# Side-chain choices in a minibinder for a bacterial helix-turn-helix protein

The starting design is a 91-residue minibinder that lays two helices against its target, a bacterial helix-turn-helix domain protein.

Starting design: SEDEFEEEIARILFQFLLQIRFYFNQLEEAREEIEKLEKEMKSGGGSDDLKEEIKKLKEQIVRVEEMMKENEKDFRRRIRKAIKEYYKEQQ

Target: MDSCRKMLGKRIKELRKSKNLTQEKLSELVGFEPNHITKIEAGKHFPQPEKLEILAKIFDVQVKDLFDYEHKISKQTLKQKIIEWLDDAQAAEIEYVYKMINSLKELKREIRRD

Backbone model:
């Protein structure tokens, strides 16, 4: 769970700084307790779902953009991170991903018809 | 190029996987808490407080499931776009 928490925390920190917000000011805007932002940005906690949506509004992005890293990561590093995700994954996560990948077969047919 | 296509797909996939880990964590925690509270209610500790807490957790689960649906739509859209751009580049 460490890597995913760290990635989200890092992204939130980057977006906060891009808006010139202190941790204190962001805590005030979201309704976090004073040290909660620090723990989230350090990757020690996930924010609750409703707080994630509030963060997206404050940063003027969509929720999905909170999971979009801006650092350039090489293709090799991306592949390694994907493998690590799979190694750490629970069966339910694997099954979900498998179903989503299989559904992409319909996309291939749709693209060829267009 | 083929390298650029593979890199873009990997980026889209990793972003999707990060969101999956978050959503499954939230669902697991909420479901475990509901199970705990329902067990307390069956033990004769029933109260309006327990029912209200369970209701809030169920609403959270619904919201997370909605976010997962939006994530699925975005994933498919980004993959479709990447594939279309790759084919266009090949012509």
């Amino acid at each position: 769970m460490d890597s995913c928490r760290k990635m989200l925390g890092k992204r939130i920190k980057e977006l906060r700084k891009s808006k010139n917000l202190t941790q204190e000011k962001l805590s005030e805007l979201v309704g976090f307790e004073p040290n909660h932002i620090t723990k989230i940005e350090a990757g020690k906690h996930f924010p609750q779902p409703e707080k994630l949506e509030i963060l997206a509004k404050i940063f003027d992005v969509q929720v999905k953009d909170l999971f979009d890293y801006e650092h350039k990561i090489s293709k090799q590093t991306l592949k390694q991170k994907i493998i690590e995700w799979l190694d750490d994954a629970q069966a339910a996560e694997i099954e979900y991903v498998y179903k989503m990948i299989n559904s992409l077969k319909e996309l291939k047919r749709e693209i060829r018809r267009d | 190029s083929e390298d650029e296509f593979e890199e873009e797909i990997a980026r889209i996939l990793f972003q999707f996987l990060l969101q999956i880990r978050f959503y499954f964590n939230q669902l697991e925690e909420a479901r475990e808490e509901i199970e705990k509270l329902e067990k307390e209610m069956k033990s004769g500790g029933g109260s309006d407080d327990l029912k209200e807490e369970i209701k809030k957790l169920k609403e959270q689960i619904v919201r997370v499931e909605e976010m997962m649906k939006e994530n699925e739509k975005d994933f498919r859209r980004r993959i479709r776009k990447a594939i279309k751009e790759y084919y266009k580049e090949q012509q």

The binder's first helix makes most of the contacts. Its Phe14 and Leu17 lie against a hydrophobic target surface that includes Leu78, Ile82 and Trp85, while its Phe22 meets target Phe46, Leu52 and Phe67. The second helix follows the target from Tyr96 to Ile111.

All structures and outcomes here are computed rather than measured, with each substitution's effect inferred from how a modelled interface scores. Substitutions are always in the binder, and each mutant is compared with the baseline, the best design so far.

## 1. Positions 11 and 83

What follows from leucine in place of both Arg11 and Ile83? The pair is predicted to be neutral. Leu11 loses arginine's hydrogen bond to the backbone of target Ile73 but still touches target Leu78, and Leu83 keeps the contact with target Ile111. The preserved packing may be enough.

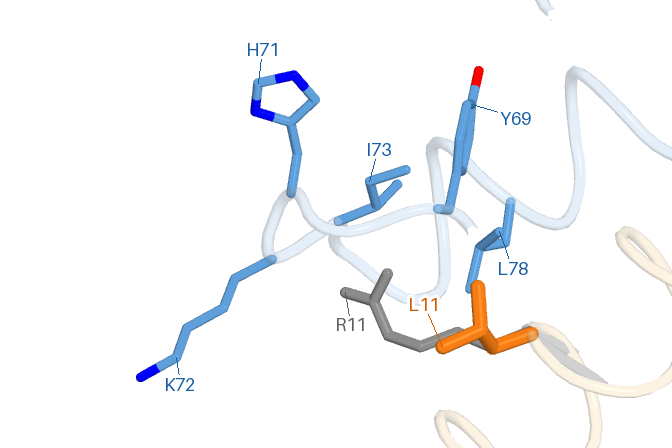
Leucine in place of Arg11 near target Ile73 and Leu78, with the old side chain gray, the new one orange and target residues blue. Throughout, dashed lines are the polar contacts of just the one model drawn; the discussion ignores those that don't recur across predictions.

## 2. Positions 7 and 24

How does tryptophan in place of Glu7 fare alongside lysine in place of Phe24? The calculation disfavors this mutant. Trp7 adds target Ser74 and Leu78 to the existing Lys75 contact, but Lys24 retains only Glu93, losing target Ala92 and Tyr96. The missing aromatic packing is a plausible cost, though neither substitution is tested alone.

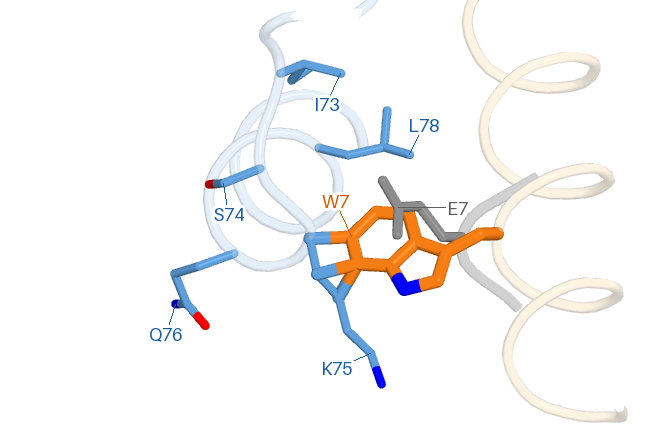
Tryptophan in place of Glu7, with target Ser74, Lys75 and Leu78.

## 3. Positions 13 and 18

What about phenylalanine in place of Leu13, with valine in place of Leu18? The score is essentially unchanged. Phe13 reaches beyond target Ile82 to Val97 and Ile101, while Val18 keeps target Cys4 and trades Met7 for Phe67 and Tyr69. Both remain hydrophobic, and the wider reach brings no net gain.

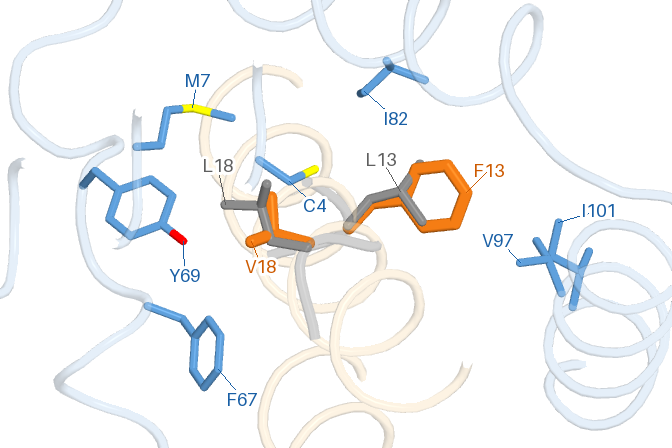
Valine in place of Leu18 and phenylalanine in place of Leu13, with target Cys4, Phe67, Ile82 and Val97.

## 4. Positions 13 and 76

Does valine in place of Leu13, with glutamine in place of Arg76, matter? The calculation is indifferent. Val13 only grazes target Ile82. Gln76 keeps a hydrogen bond to target Ser103 but loses the one to its backbone, along with the Leu107 contact. Position 13 appears tolerant of both larger and smaller side chains.

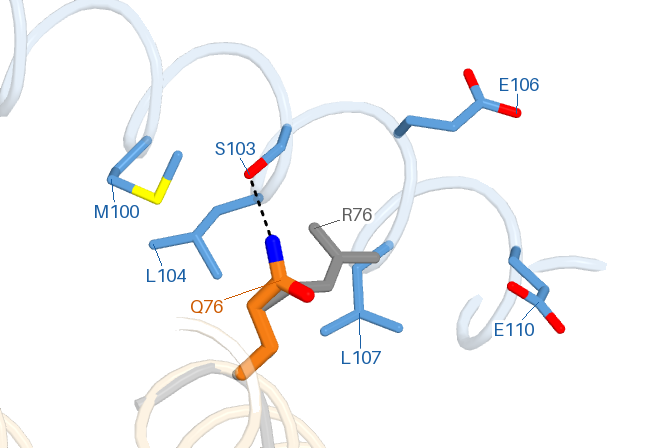
Glutamine in place of Arg76, with target Ser103 and Leu107.

## 5. Positions 17 and 83

What happens with lysine in place of Leu17 and leucine in place of Ile83? The pair is predicted to be severely deleterious, and the model finds no reliable placement for the binder. Leu83 is tolerated in mutant 1, which points to Lys17. Leu17 nestles among target Ile82, Trp85 and Val97, where burying a charge would probably be costly.

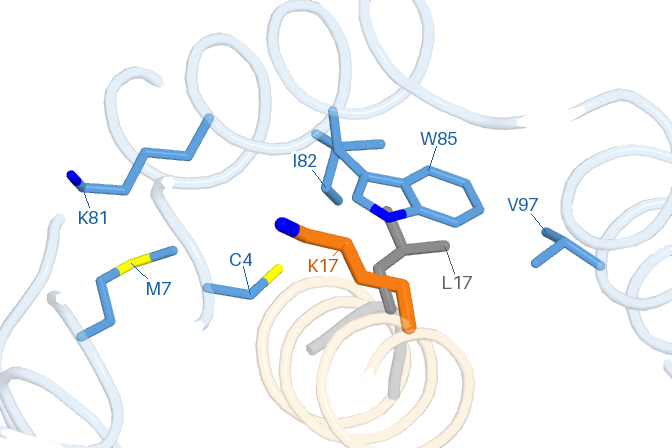
Lysine in place of Leu17, with target Ile82, Trp85 and Val97.

## 6. Position 15

How does asparagine in place of Gln15 compare? It is predicted to be neutral. The shorter amide preserves the hydrogen bond to the backbone of target Lys64. It gives up packing against target Phe67 and Asp68 but forms a hydrogen bond to Asp68, which may compensate.

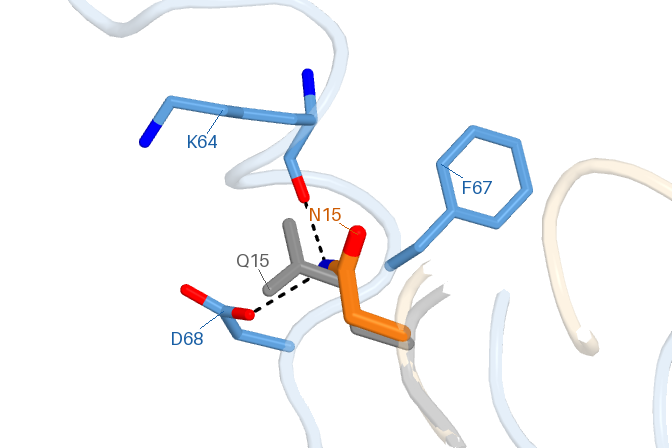
Asparagine in place of Gln15, with target Lys64, Phe67 and Asp68.

## 7. Position 19

What does methionine in place of Gln19 do? This mutant is superior by the score and becomes the baseline. Both side chains rest against target Lys64 and Phe67, so no new partner explains the gain. A flexible, nonpolar side chain probably suits the aromatic ring and lysine's hydrocarbon stem better than an amide with no hydrogen bond to the target.

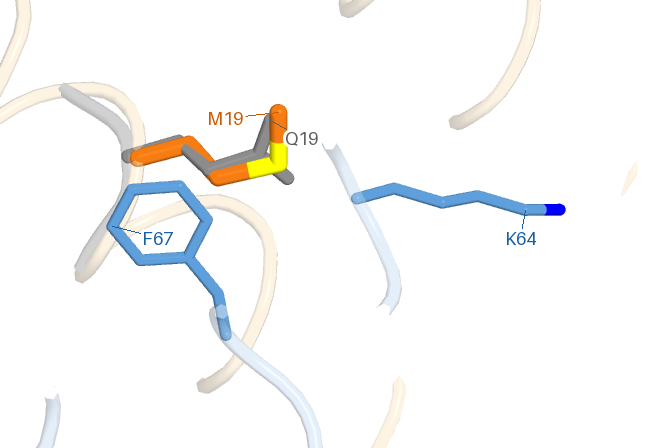
Methionine in place of Gln19, with target Lys64 and Phe67.

## 8. Position 15

With Met19 present, how does asparagine in place of Gln15 fare? It is inferior by the score. Asn15 touches target Phe67 and hydrogen-bonds to Asp68, but this time the bond to the Lys64 backbone disappears. That loss may explain the difference from mutant 6.

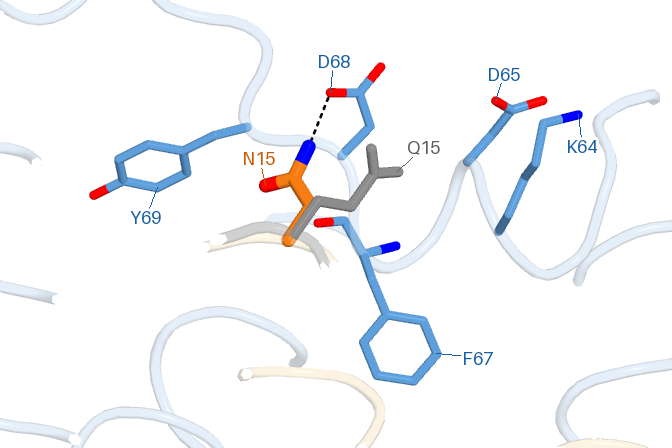
Asparagine in place of Gln15, with target Lys64, Phe67 and Asp68.

## 9. Positions 20 and 83

What comes of valine in place of Ile20 and tyrosine in place of Ile83? The predicted effect is negligible. Val20 still meets target Trp85 and Tyr96, and Tyr83 still meets target Ile111, although binder Arg80 loses touch with that residue. A slightly smaller hydrophobic side chain seems adequate at position 20.

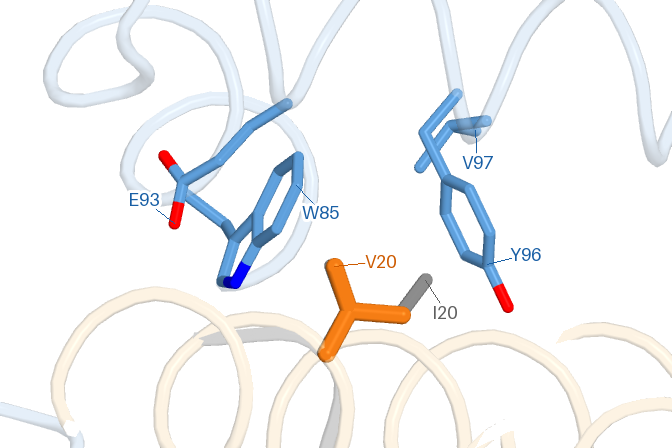
Valine in place of Ile20, with target Trp85 and Tyr96.

## 10. Positions 11 and 79

And methionine in place of Arg11, with valine in place of Ile79? The combination is predicted to be deleterious. Met11 keeps target Leu78 but forfeits hydrogen bonds to the His71 and Ile73 backbones, while Val79 shifts from target Leu104 to Leu107. Either could matter, but mutant 1 tolerates losing Arg11, so those bonds are an uncertain explanation.

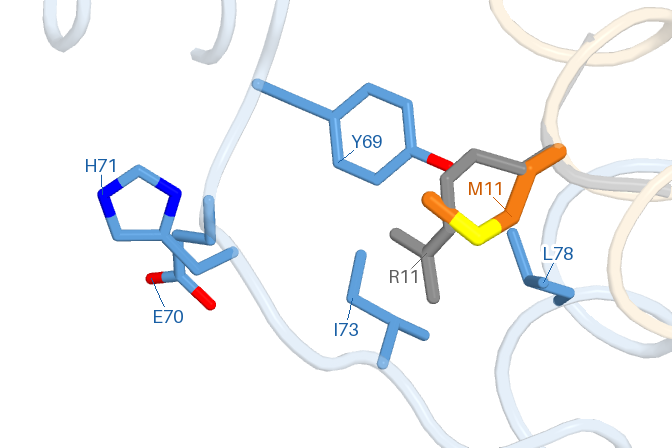
Methionine in place of Arg11, with target His71, Ile73 and Leu78.

## 11. Position 83

What does tyrosine in place of Ile83 do alone? It leaves the score about level. The ring contacts target Ile111 just as isoleucine does, suggesting that this peripheral site has little use for extra bulk.

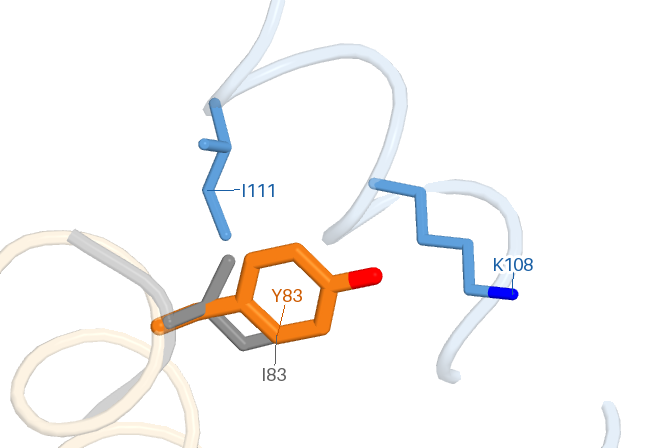
Tyrosine in place of Ile83, with target Lys108 and Ile111.

## 12. Positions 7 and 72

How do glutamine in place of Glu7 and tyrosine in place of Glu72 perform? The calculation has no preference. Gln7 leaves target Lys75 and hydrogen-bonds to the Ile73 backbone. Tyr72 leaves target Tyr96, touches Met100 and bonds to Ser103. Binder Arg11 and Arg76 lose their respective bonds to Ile73 and Ser103, so the exchanges may cancel.

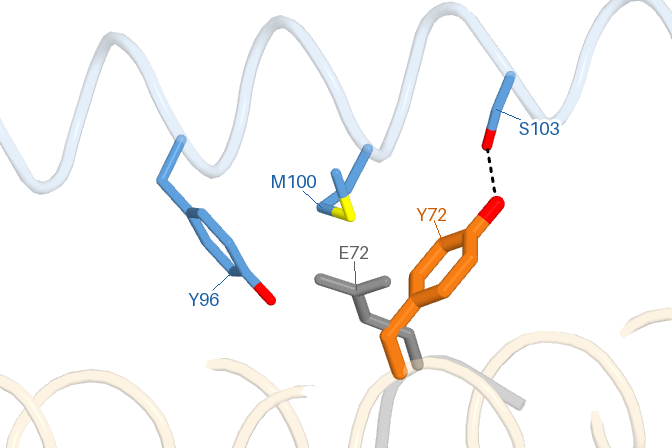
Tyrosine in place of Glu72, with target Tyr96, Met100 and Ser103.

## 13. Positions 10 and 22

What results from leucine in place of Ala10 and tyrosine in place of Phe22? The calculation favors the pair, and both join Met19 in the baseline. Alanine touches only target Leu78, whereas Leu10 also reaches Lys75, Lys79 and Ile82. Tyr22 keeps target Phe46, Leu52 and Phe67, exchanging packing against Pro47 and Pro49 for a hydrogen bond to the Pro47 backbone. Fuller packing, the new bond or both could be responsible.

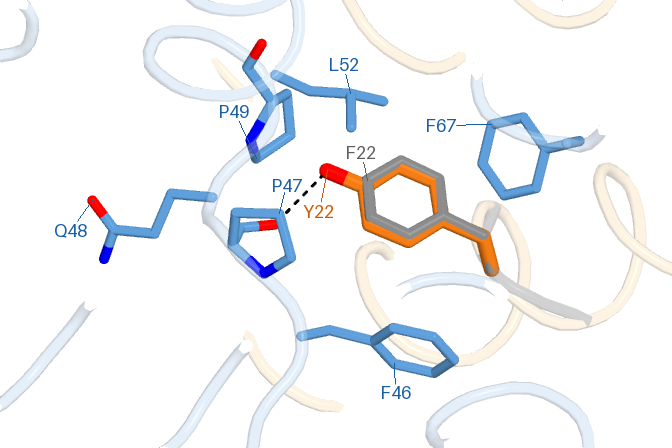
Tyrosine in place of Phe22, with target Phe46, Pro47, Leu52 and Phe67.

## 14. Position 15

On this baseline, what is the effect of asparagine in place of Gln15? It is predicted to be deleterious. Asn15 engages only target Asp68, giving up both Phe67 and the Lys64 backbone bond. Glutamine's extra methylene probably makes that backbone easier to reach.

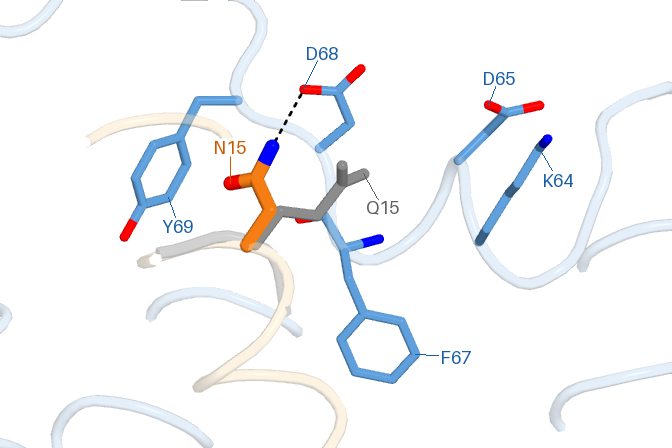
Asparagine in place of Gln15, with target Lys64, Phe67 and Asp68.

## 15. Positions 28 and 80

Does lysine in place of Glu28, with histidine in place of Arg80, shift the score? Not appreciably. Glu28 merely brushes target Gln90, and Lys28 has no consistent partner, so the charge reversal probably lies too far out to matter. His80 retains arginine's contacts with target Leu107 and Ile111.

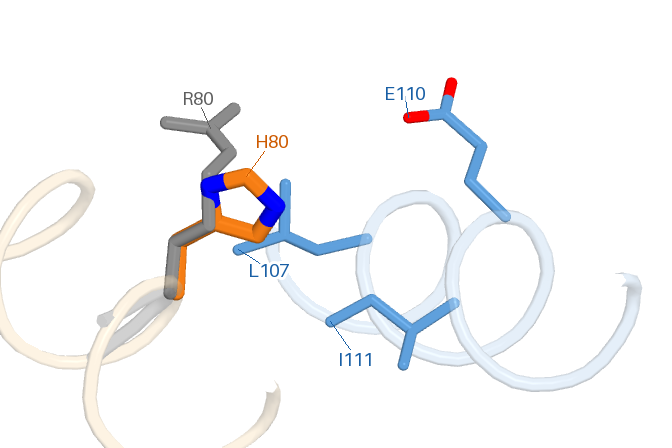
Histidine in place of Arg80, with target Leu107 and Ile111.

## 16. Positions 15 and 60

What if asparagine in place of Gln15 accompanies threonine in place of Gln60? The mutant is inferior by the score. Thr60 keeps the contact with target Pro49. Asn15 bonds to target Asp68 and the Tyr69 backbone but again loses Lys64, and binder Leu18 slips off target Phe67. Mutant 14 suggests that Asn15 alone could account for the decline.

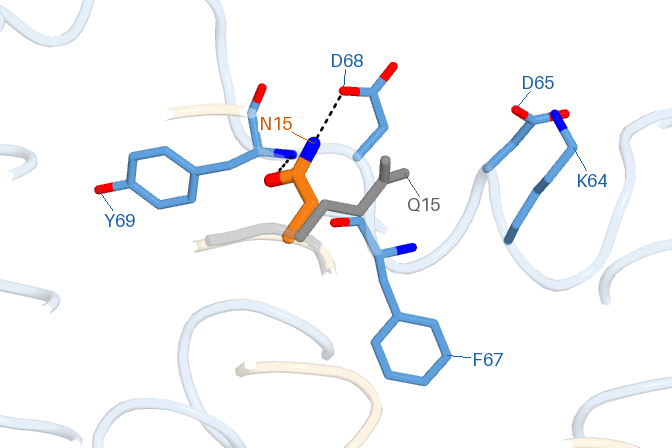
Asparagine in place of Gln15, with target Lys64, Asp68 and Tyr69.

## 17. Positions 14 and 20

How does valine in place of Phe14 work with glutamine in place of Ile20? The calculation disfavors them. Val14 loses target Met7, and Gln20 loses target Trp85 while gaining a hydrogen bond to Tyr96. Binder Leu10 and Leu17 also lose target Ile82 and Val97, respectively. Thinner hydrophobic packing is a likely cause, though the two effects cannot be separated.

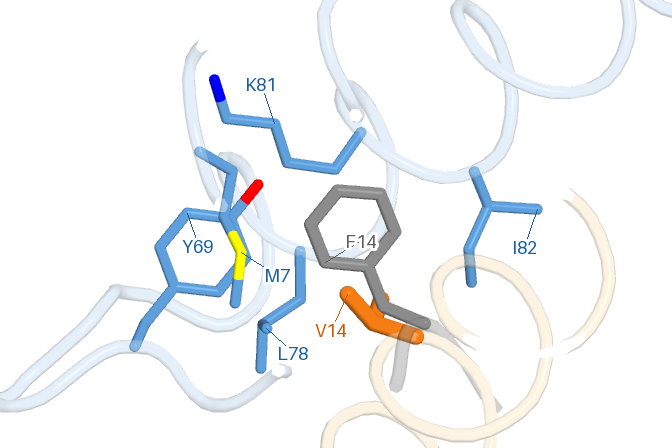
Valine in place of Phe14, with target Met7, Tyr69, Leu78 and Ile82.

## 18. Position 25

What about tyrosine in place of Asn25? The prediction is neutral. Both side chains touch only target Phe46, and offering that ring an aromatic neighbor brings no evident advantage.

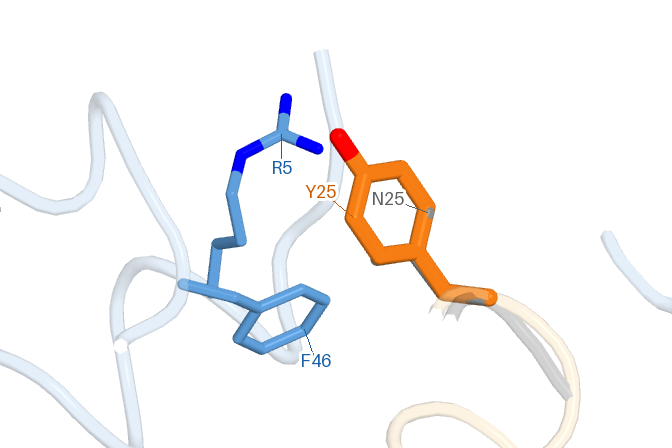
Tyrosine in place of Asn25, with target Arg5 and Phe46.

## 19. Positions 74 and 75

What follows from glutamine in place of Asp74 and isoleucine in place of Phe75? The mutant is on par with the baseline. Gln74 loses the salt bridge to target Lys64, but binder Arg77 no longer sits near that like charge, possibly offsetting the loss. Ile75 swaps target Leu104 for another hydrophobic partner, Met100.

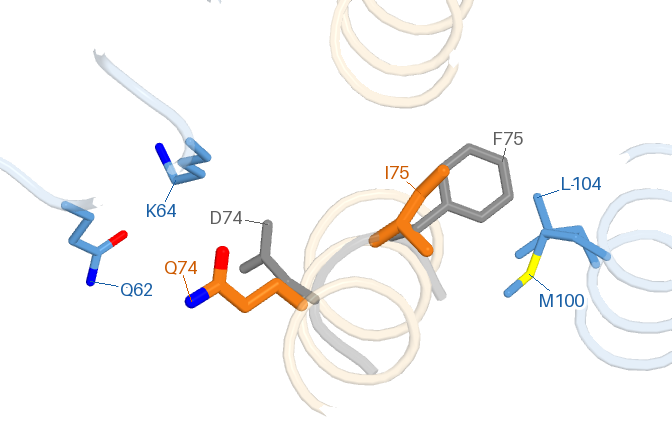
Isoleucine in place of Phe75 and glutamine in place of Asp74, with target Lys64, Met100 and Leu104.

## The resulting design

The best design is mutant 13, carrying Leu10, Met19 and Tyr22. It is far superior to the start by the score, and its interface is predicted with confidence.

Final design: SEDEFEEEILRILFQFLLMIRYYFNQLEEAREEIEKLEKEMKSGGGSDDLKEEIKKLKEQIVRVEEMMKENEKDFRRRIRKAIKEYYKEQQ

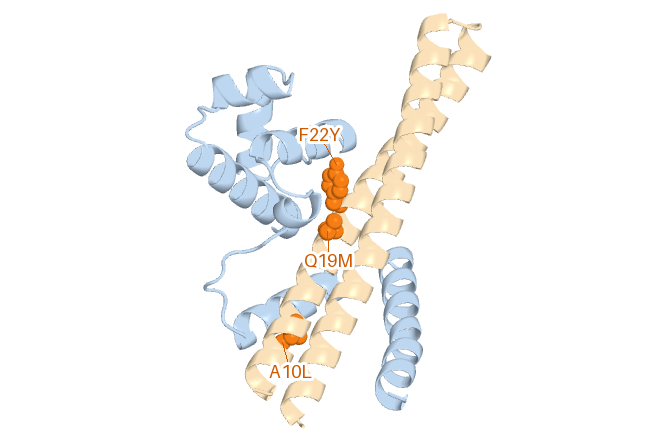
The whole final complex, with the target pale blue, the binder pale orange and side chains that differ from the start as orange spheres.

## What this target wants

The predictions favor a hydrophobic face on the binder's first helix. Leu17 sits against target Ile82, Trp85 and Val97, flanked by Phe14 and by isoleucine or valine at binder position 20. Methionine is preferred to glutamine at 19, beside target Lys64 and Phe67. Leu10 and Tyr22 are favored as a pair, one extending the packing around target Leu78 and the other bonding to the target Pro47 backbone. Once Met19 is present, position 15 prefers glutamine, which reaches the target Lys64 backbone.

Binder positions 13, 25 and 83 tolerate the alternatives tried, and no second-helix substitution yields a gain. The calculation argues most strongly against lysine at 17, and also against asparagine at 15 in the improved designs. On the less certain evidence of paired substitutions, it favors retaining Phe14, Phe24, Ile79 and a nonpolar residue at 20.